Scientist: The target is a bacterial PEGA domain-containing protein. What is its site like?

Colleague: It spans strands, loops and a helical stretch, with many arginines and lysines. All structures and binding effects here are computed, not measured, with a model's assessment of the interface deciding each outcome.

Scientist: The target sequence is: MSLRPQRFARRALVASLLAFAAACTHGAGRAAVSLRLVRKRGAPRDAGVWIDEEYIGPLSYVAARGVRLPVGKHRITVRKAGYFPWDRMVEADREPIVLDVTLDPIPD

The starting antibody Fv, numbered sequentially along each chain, is: VH: EVKLEESGGGLVQPGGSMKLSCAASGFFFDVQLMDWVRQSPEKGLEWVAEIQSKKDGYATNYAESVKGRFTISRDDSRSVVYLQMNNLKPEDTGIYYCTGAYLDYWGQGTTLTVSS VL: DIVLTQSPASLAVSLGQRATISCRASESLLEGGRNWLNWFQQKAGQPPKFLIYAASNLDSGVPARFSGSGSGTDFSLIIHPVEEDDTAVYFCQQEASYNGTFGGGTKLEIK

This is the structural model for those sequences.
Amino acid sequence: MSLRPQRFARRALVASLLAFAAACTHGAGRAAVSLRLVRKRGAPRDAGVWIDEEYIGPLSYVAARGVRLPVGKHRITVRKAGYFPWDRMVEADREPIVLDVTLDPIPD
Amino acid sequence: EVKLEESGGGLVQPGGSMKLSCAASGFFFDVQLMDWVRQSPEKGLEWVAEIQSKKDGYATNYAESVKGRFTISRDDSRSVVYLQMNNLKPEDTGIYYCTGAYLDYWGQGTTLTVSS
Amino acid sequence: DIVLTQSPASLAVSLGQRATISCRASESLLEGGRNWLNWFQQKAGQPPKFLIYAASNLDSGVPARFSGSGSGTDFSLIIHPVEEDDTAVYFCQQEASYNGTFGGGTKLEIK
């Protein structure tokens, strides 16, 4: 059993779809939790989003589509040059996760 | 794919009322701030109203030109945002766009004409 | 309300040349180390689309021939080289206040 989300973005999407289709005995769809990032005022639209060190996409794209996280702990990082990194540790269990994303610019 | 589809525009006499609707899909509507923005040849693009998500208490804000006459509301179960417009004036004429997520998403617009 | 004044109102530019569009704000848009000025592109029959945020950052998928500059009250959108697909109206928009006022627009035509 791998607890590491290798190629998380691609594996998570494929695993979520397969889990819904294939997981009759393991609680289909219940092995993944919806992560919803909310881009707040001033958060850079093209800030990069990483989950467990794997690049997912720009913030505007990820916020629109959401991400399905396997059950367990995950590190969510949002970064853009000129801003302090935004980092959160989350526990994906049963409830959807909603996180407001704000980035603070680094003073010149 | 994010889609915003406005409806309910048309011709109305001054002093009349109209309600616009905007059906949303392809994103998590219930957690997003939603807005109305209008456009006319005379005034260009003009922000009209916003409504915050449930998480932020459905707080609303309005442009001074429409305050007291317009009401923005939302139905999260249907993923629809509304604009109730009362006591309409000729200067309210324009294309009304539904927008979301701090202007990230735009619909195609619905046209309101207020004419005697 | 923060007033945004764009100039020129319209502009005709030869294919491959440089277009420069100005936006001047009635108050500084620099707050918290950030210039709260965006640029939108609106092609005929379409809603506006994001082009540049925070004065100088290109939105995803925007060609590198677009650039934004400026700070405080004076901002510019530069398109170089201009291509036929750039025929549109360009709007600046501020986010320094919640009511998000827009500039009057600049119509760009390709000669």

VH D104 in CDR-H3 forms salt bridges with target R39 and R45. What does D104Y do?

Colleague: Predicted binding is far weaker, and the mutant cannot be placed reliably. Tyrosine probably cannot stand in for a negative charge between two arginines.

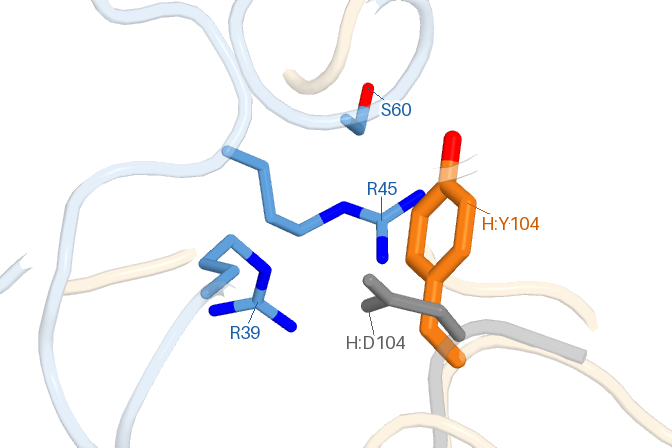
VH D104Y is overlaid on the earlier pose near target R39, R45 and S60, with the old side chain gray, the new one orange and target residues blue. Dashes in these pictures mark polar contacts in a single prediction; the text goes by what most predictions agree on, which may be fewer bonds.

Scientist: VH D56 in CDR-H2 pairs with target K40. How about D56L?

Colleague: It ranks far lower, with no trustworthy binding geometry. Leucine removes the salt bridge and likely leaves a greasy group beside a charge.

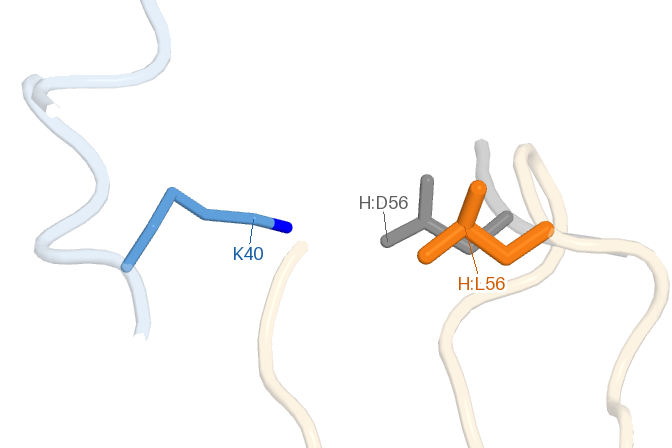
VH D56L is overlaid on the earlier pose beside target K40.

Scientist: VL D59 in CDR-L2 makes a salt bridge to target R45. What if D59R reverses the charge?

Colleague: Predicted binding is about unchanged, so aspartate stays. The arginine rests against R45 despite their like charges, while VH Y102 gains a backbone hydrogen bond to R45, which may compensate.

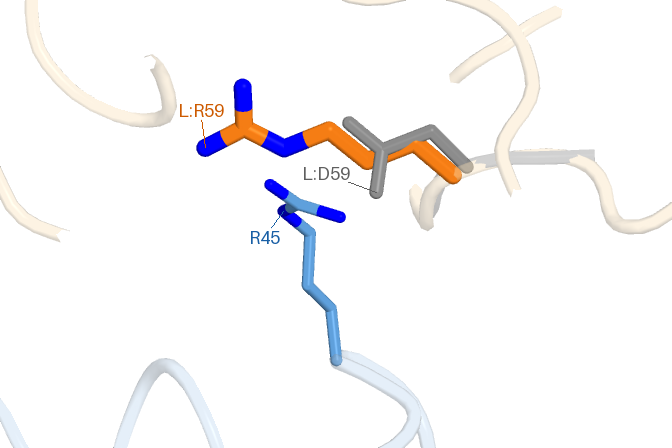
VL D59R is shown in the new pose with target R45.

Scientist: Its neighbour VL S60 has no consistent target contact. And S60R?

Colleague: It ranks about level and is not kept. The arginine only grazes target P58, apparently too little to matter.

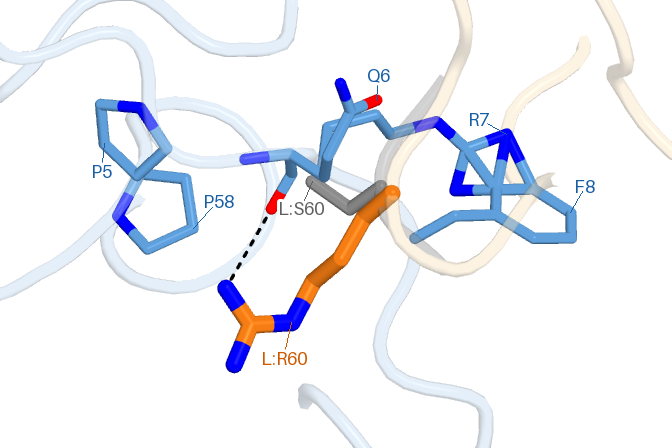
VL S60R is shown in the new pose with target P5, Q6, R7, F8 and P58.

Scientist: VL G32 in CDR-L1 brushes target P105. What happens with G32K?

Colleague: This replacement is expected to enhance affinity, and the mutant becomes the running best. Lysine also just brushes P105, so the contacts don't explain the gain.

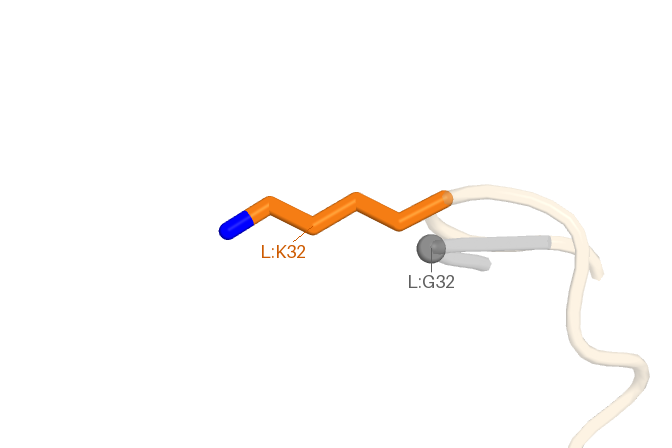
VL G32K is shown with no target residue close enough to draw.

Scientist: VH Y105 in CDR-H3 lightly contacts target S60 and A64. How does Y105L fare?

Colleague: It is far inferior by the score and has no dependable placement. Such light contacts hardly account for that; perhaps the ring supports the loop's shape.

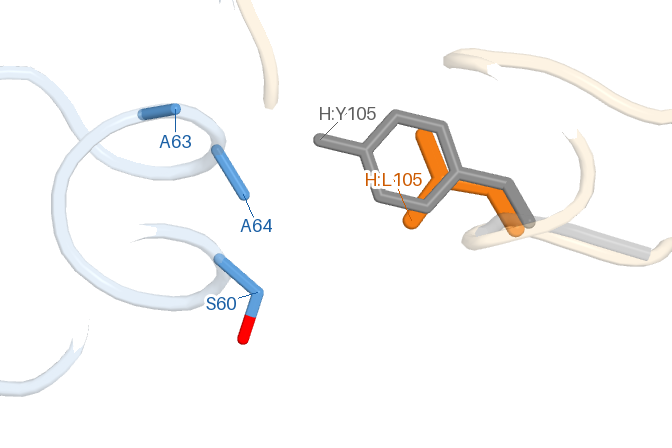
VH Y105L is shown with target S60, A63 and A64.

Scientist: VH D56 still pairs with target K40, but also lies near the like-charged target D100. What about D56T?

Colleague: Predicted binding is weaker. Threonine holds no lasting contact, and although some packing appears elsewhere, VH K55 loses its packing with target V98, as does VH Y102 with target R39. Together with the leucine mutant, this suggests the salt bridge outweighs the nearby repulsion.

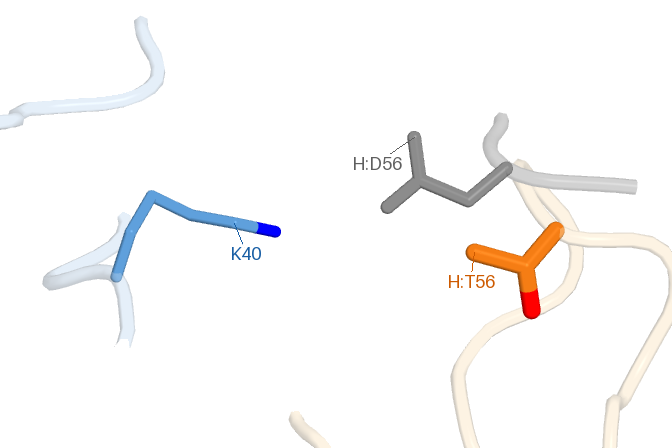
VH D56T is shown with target K40.

Scientist: VL R34 in CDR-L1 lies against target G42, hydrogen-bonding to its backbone and to target Y83. What does R34H give?

Colleague: It ranks lower. Histidine touches target G42, Y83 and P105 and keeps the Y83 bond, but the G42 bond goes, as does VH Y102's packing with target R39. Arginine's reach or charge may matter.

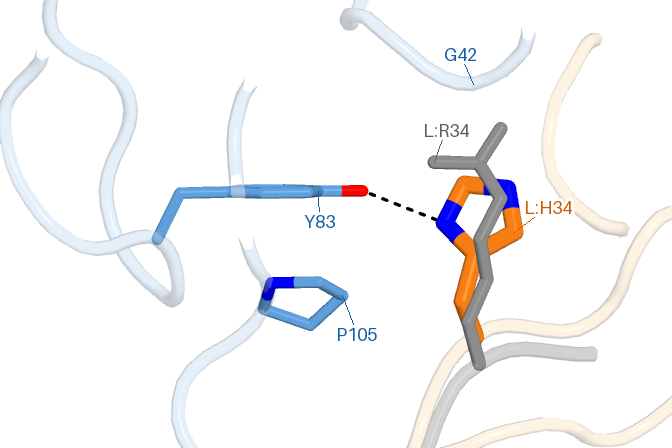
VL R34H is shown with target G42, Y83 and P105.

Scientist: VH D30 in CDR-H1 forms a salt bridge with target R36. And D30A?

Colleague: That is expected to reduce affinity sharply, and no reliable complex emerges. Losing the charge partner for R36 is the likely cause.

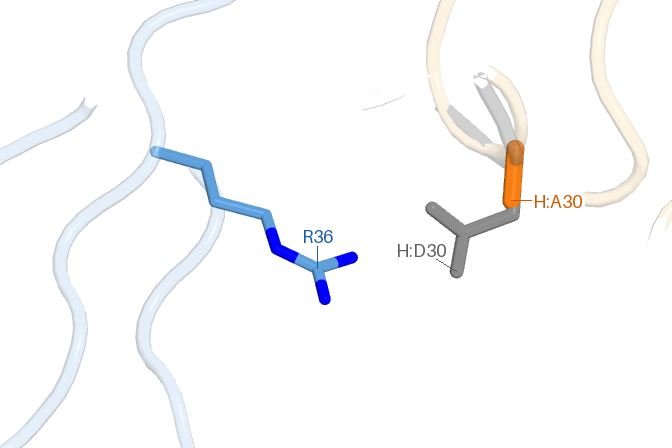
VH D30A is shown with target R36.

Scientist: Back at VL R34, with its bonds to target G42 and Y83, how does R34N compare?

Colleague: It is predicted to diminish binding. Asparagine makes neither bond and only rests on target P105, again suggesting that a long, positive side chain suits this position.

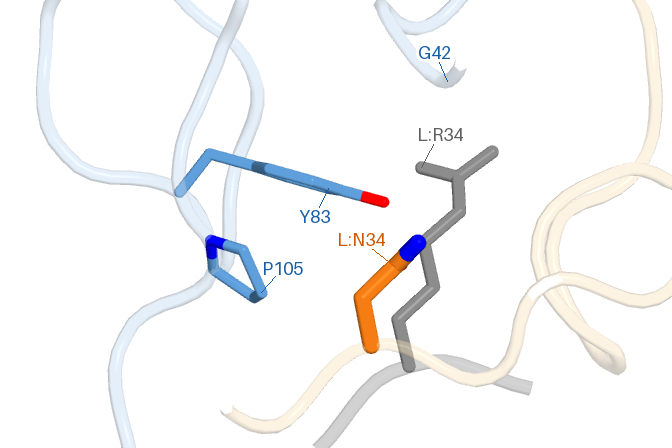
VL R34N is shown with target G42, Y83 and P105.

Scientist: VL Y53, in the framework, sits against target P44 and D46 and hydrogen-bonds to D46. What does Y53K do?

Colleague: Predicted binding is much weaker, with no credible placement. Lysine could in principle pair with D46, but nearby target R39 and K80 may repel it.

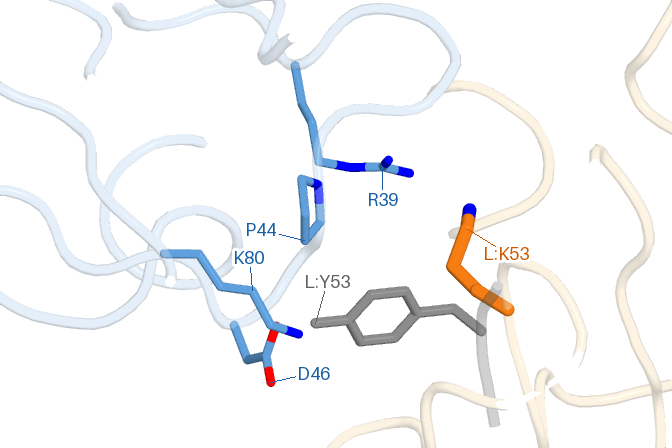
VL Y53K is shown with target R39, P44, D46 and K80.

Scientist: VH F27 in CDR-H1 just grazes target A64. How about F27D?

Colleague: It is inferior by the score. Aspartate gains packing and a backbone hydrogen bond with target R36. Some packing also appears elsewhere, but VH F28 comes off target R65 and VH K55 off target V98. The phenylalanine may help hold CDR-H1 in position.

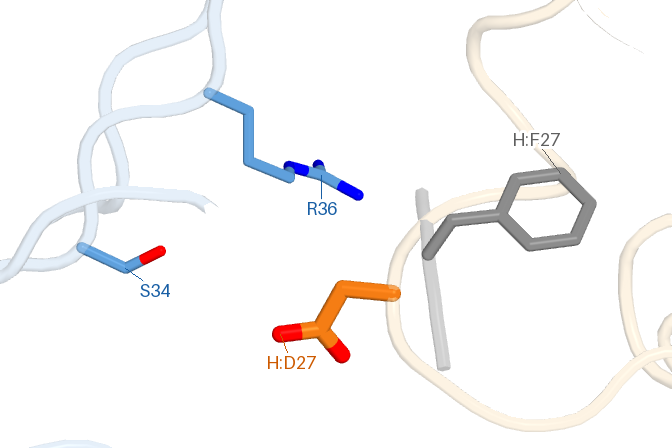
VH F27D is shown in the new pose with target S34 and R36.

Scientist: In the running best, VL A96 in CDR-L3 only skims target R41. What comes of A96K?

Colleague: It is predicted to boost binding and joins VL G32K in the running best. The position regains a backbone hydrogen bond to R41 that the starting design has. Since alanine can make that bond too, lysine may act indirectly by settling the loop.

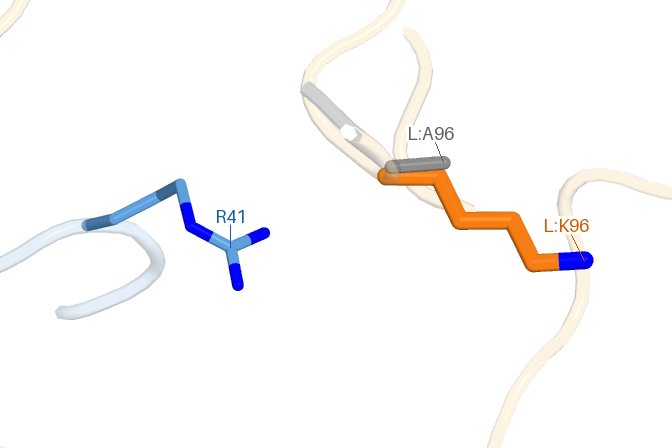
VL A96K is shown in the new pose with target R41.

Scientist: VH A101 in CDR-H3 has marginal contact with target R39. And A101L?

Colleague: The mutant ranks far lower, and its binding geometry is uncertain. There is probably no room for leucine so near the target's helix.

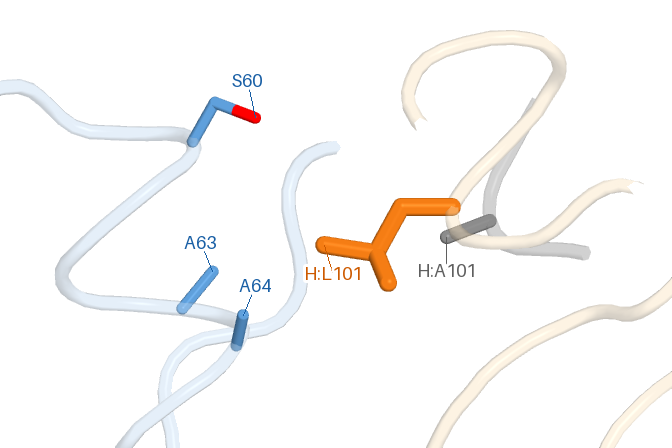
VH A101L is shown with target S60, A63 and A64.

Scientist: VL Y53 now lies against target P44 and D46, hydrogen-bonding to D46 and K80. What does Y53Q do?

Colleague: Predicted binding is far stronger, making this the running best. Glutamine hydrogen-bonds to the backbone of target A43 and R45 and nestles against P44 and R45, though VL R34 loses its packing with target G42. A neutral amide can both donate and accept hydrogen bonds, so it plausibly fits this loop without lysine's charge penalty.

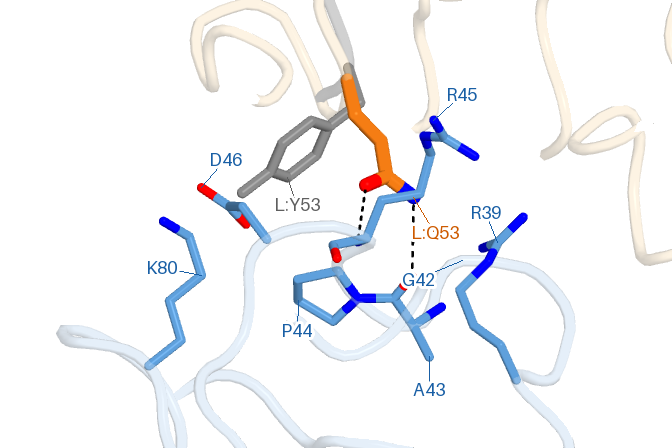
VL Y53Q is shown with target R39, G42, A43, P44, R45, D46 and K80.

Scientist: VH Q32 in CDR-H1 lightly touches target L37 and V38. How does Q32I fare?

Colleague: It is expected to reduce affinity greatly. Isoleucine settles against V38, but VH F28 loses its packing with target R65, and VH K55 with target V98. The branched side chain may gain its local contact by displacing the surrounding loops.

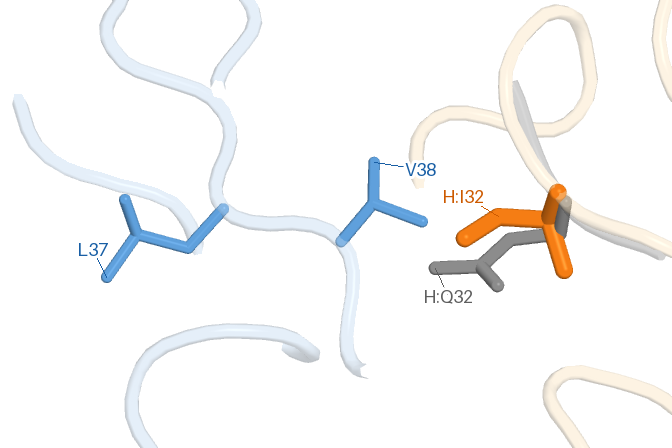
VH Q32I is shown with target L37 and V38.

Scientist: VH K55 in CDR-H2 rests on target V98 and pairs with target D100, close to the like-charged target K40. What about K55R?

Colleague: It ranks about the same, so lysine stays. Arginine preserves both the packing and the salt bridge, suggesting that either long, positive side chain serves.

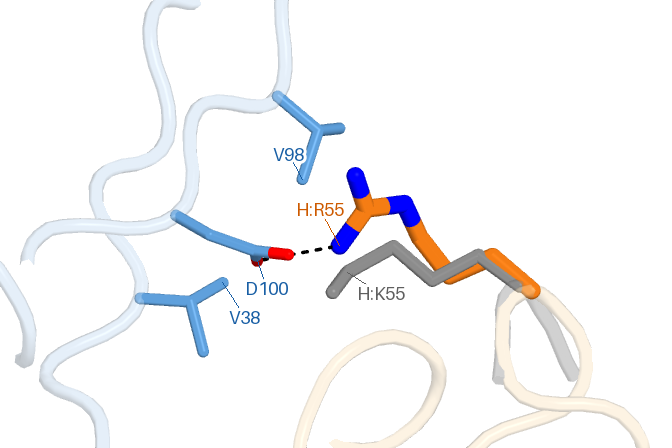
VH K55R is shown in the new pose with target V38, V98 and D100.

Scientist: Which design is best overall?

Colleague: The one carrying VL G32K, Y53Q and A96K. It ranks far higher than the start, and its interface is predicted with confidence. Its sequence is: VH: EVKLEESGGGLVQPGGSMKLSCAASGFFFDVQLMDWVRQSPEKGLEWVAEIQSKKDGYATNYAESVKGRFTISRDDSRSVVYLQMNNLKPEDTGIYYCTGAYLDYWGQGTTLTVSS VL: DIVLTQSPASLAVSLGQRATISCRASESLLEKGRNWLNWFQQKAGQPPKFLIQAASNLDSGVPARFSGSGSGTDFSLIIHPVEEDDTAVYFCQQEKSYNGTFGGGTKLEIK

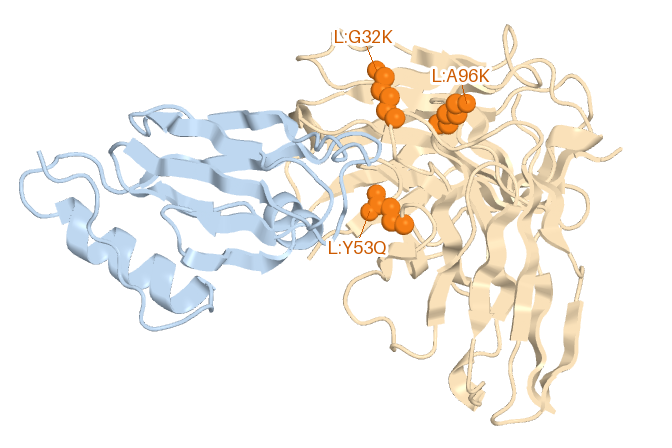
The final complex shows the target in pale blue and the binder in pale orange, with side chains that differ from the start as orange spheres.

Scientist: So what does this target want from a binder?

Colleague: The predictions favor acidic side chains facing its basic ones: VH D104 at target R39 and R45, and VH D56 at target K40. They also favor keeping VH D30, although its salt bridge to target R36 is not among the final contacts. Not every charge pair matters equally, since VL D59 tolerates reversal.

They favor hydrogen bonds involving backbone too, from a neutral amide at VL 53 to target A43 and R45, between VL E95 and K96 and target R41, and between VH A101 and Y102 and target R39. Aromatic VH F28 and Y102 and VL W36 and F50 lie against target arginines, though no mutant tests them. Positive side chains suit particular places: arginine at VL 34, lysine at VL 32 and 96, and either at VH 55, opposite target D100.

The predictions argue against removing those VH acids, putting lysine at VL 53, shortening VL R34, or introducing leucine at VH 101 or isoleucine at VH 32. They also favor retaining the rings of VH F27 and Y105, however little those seem to touch the target.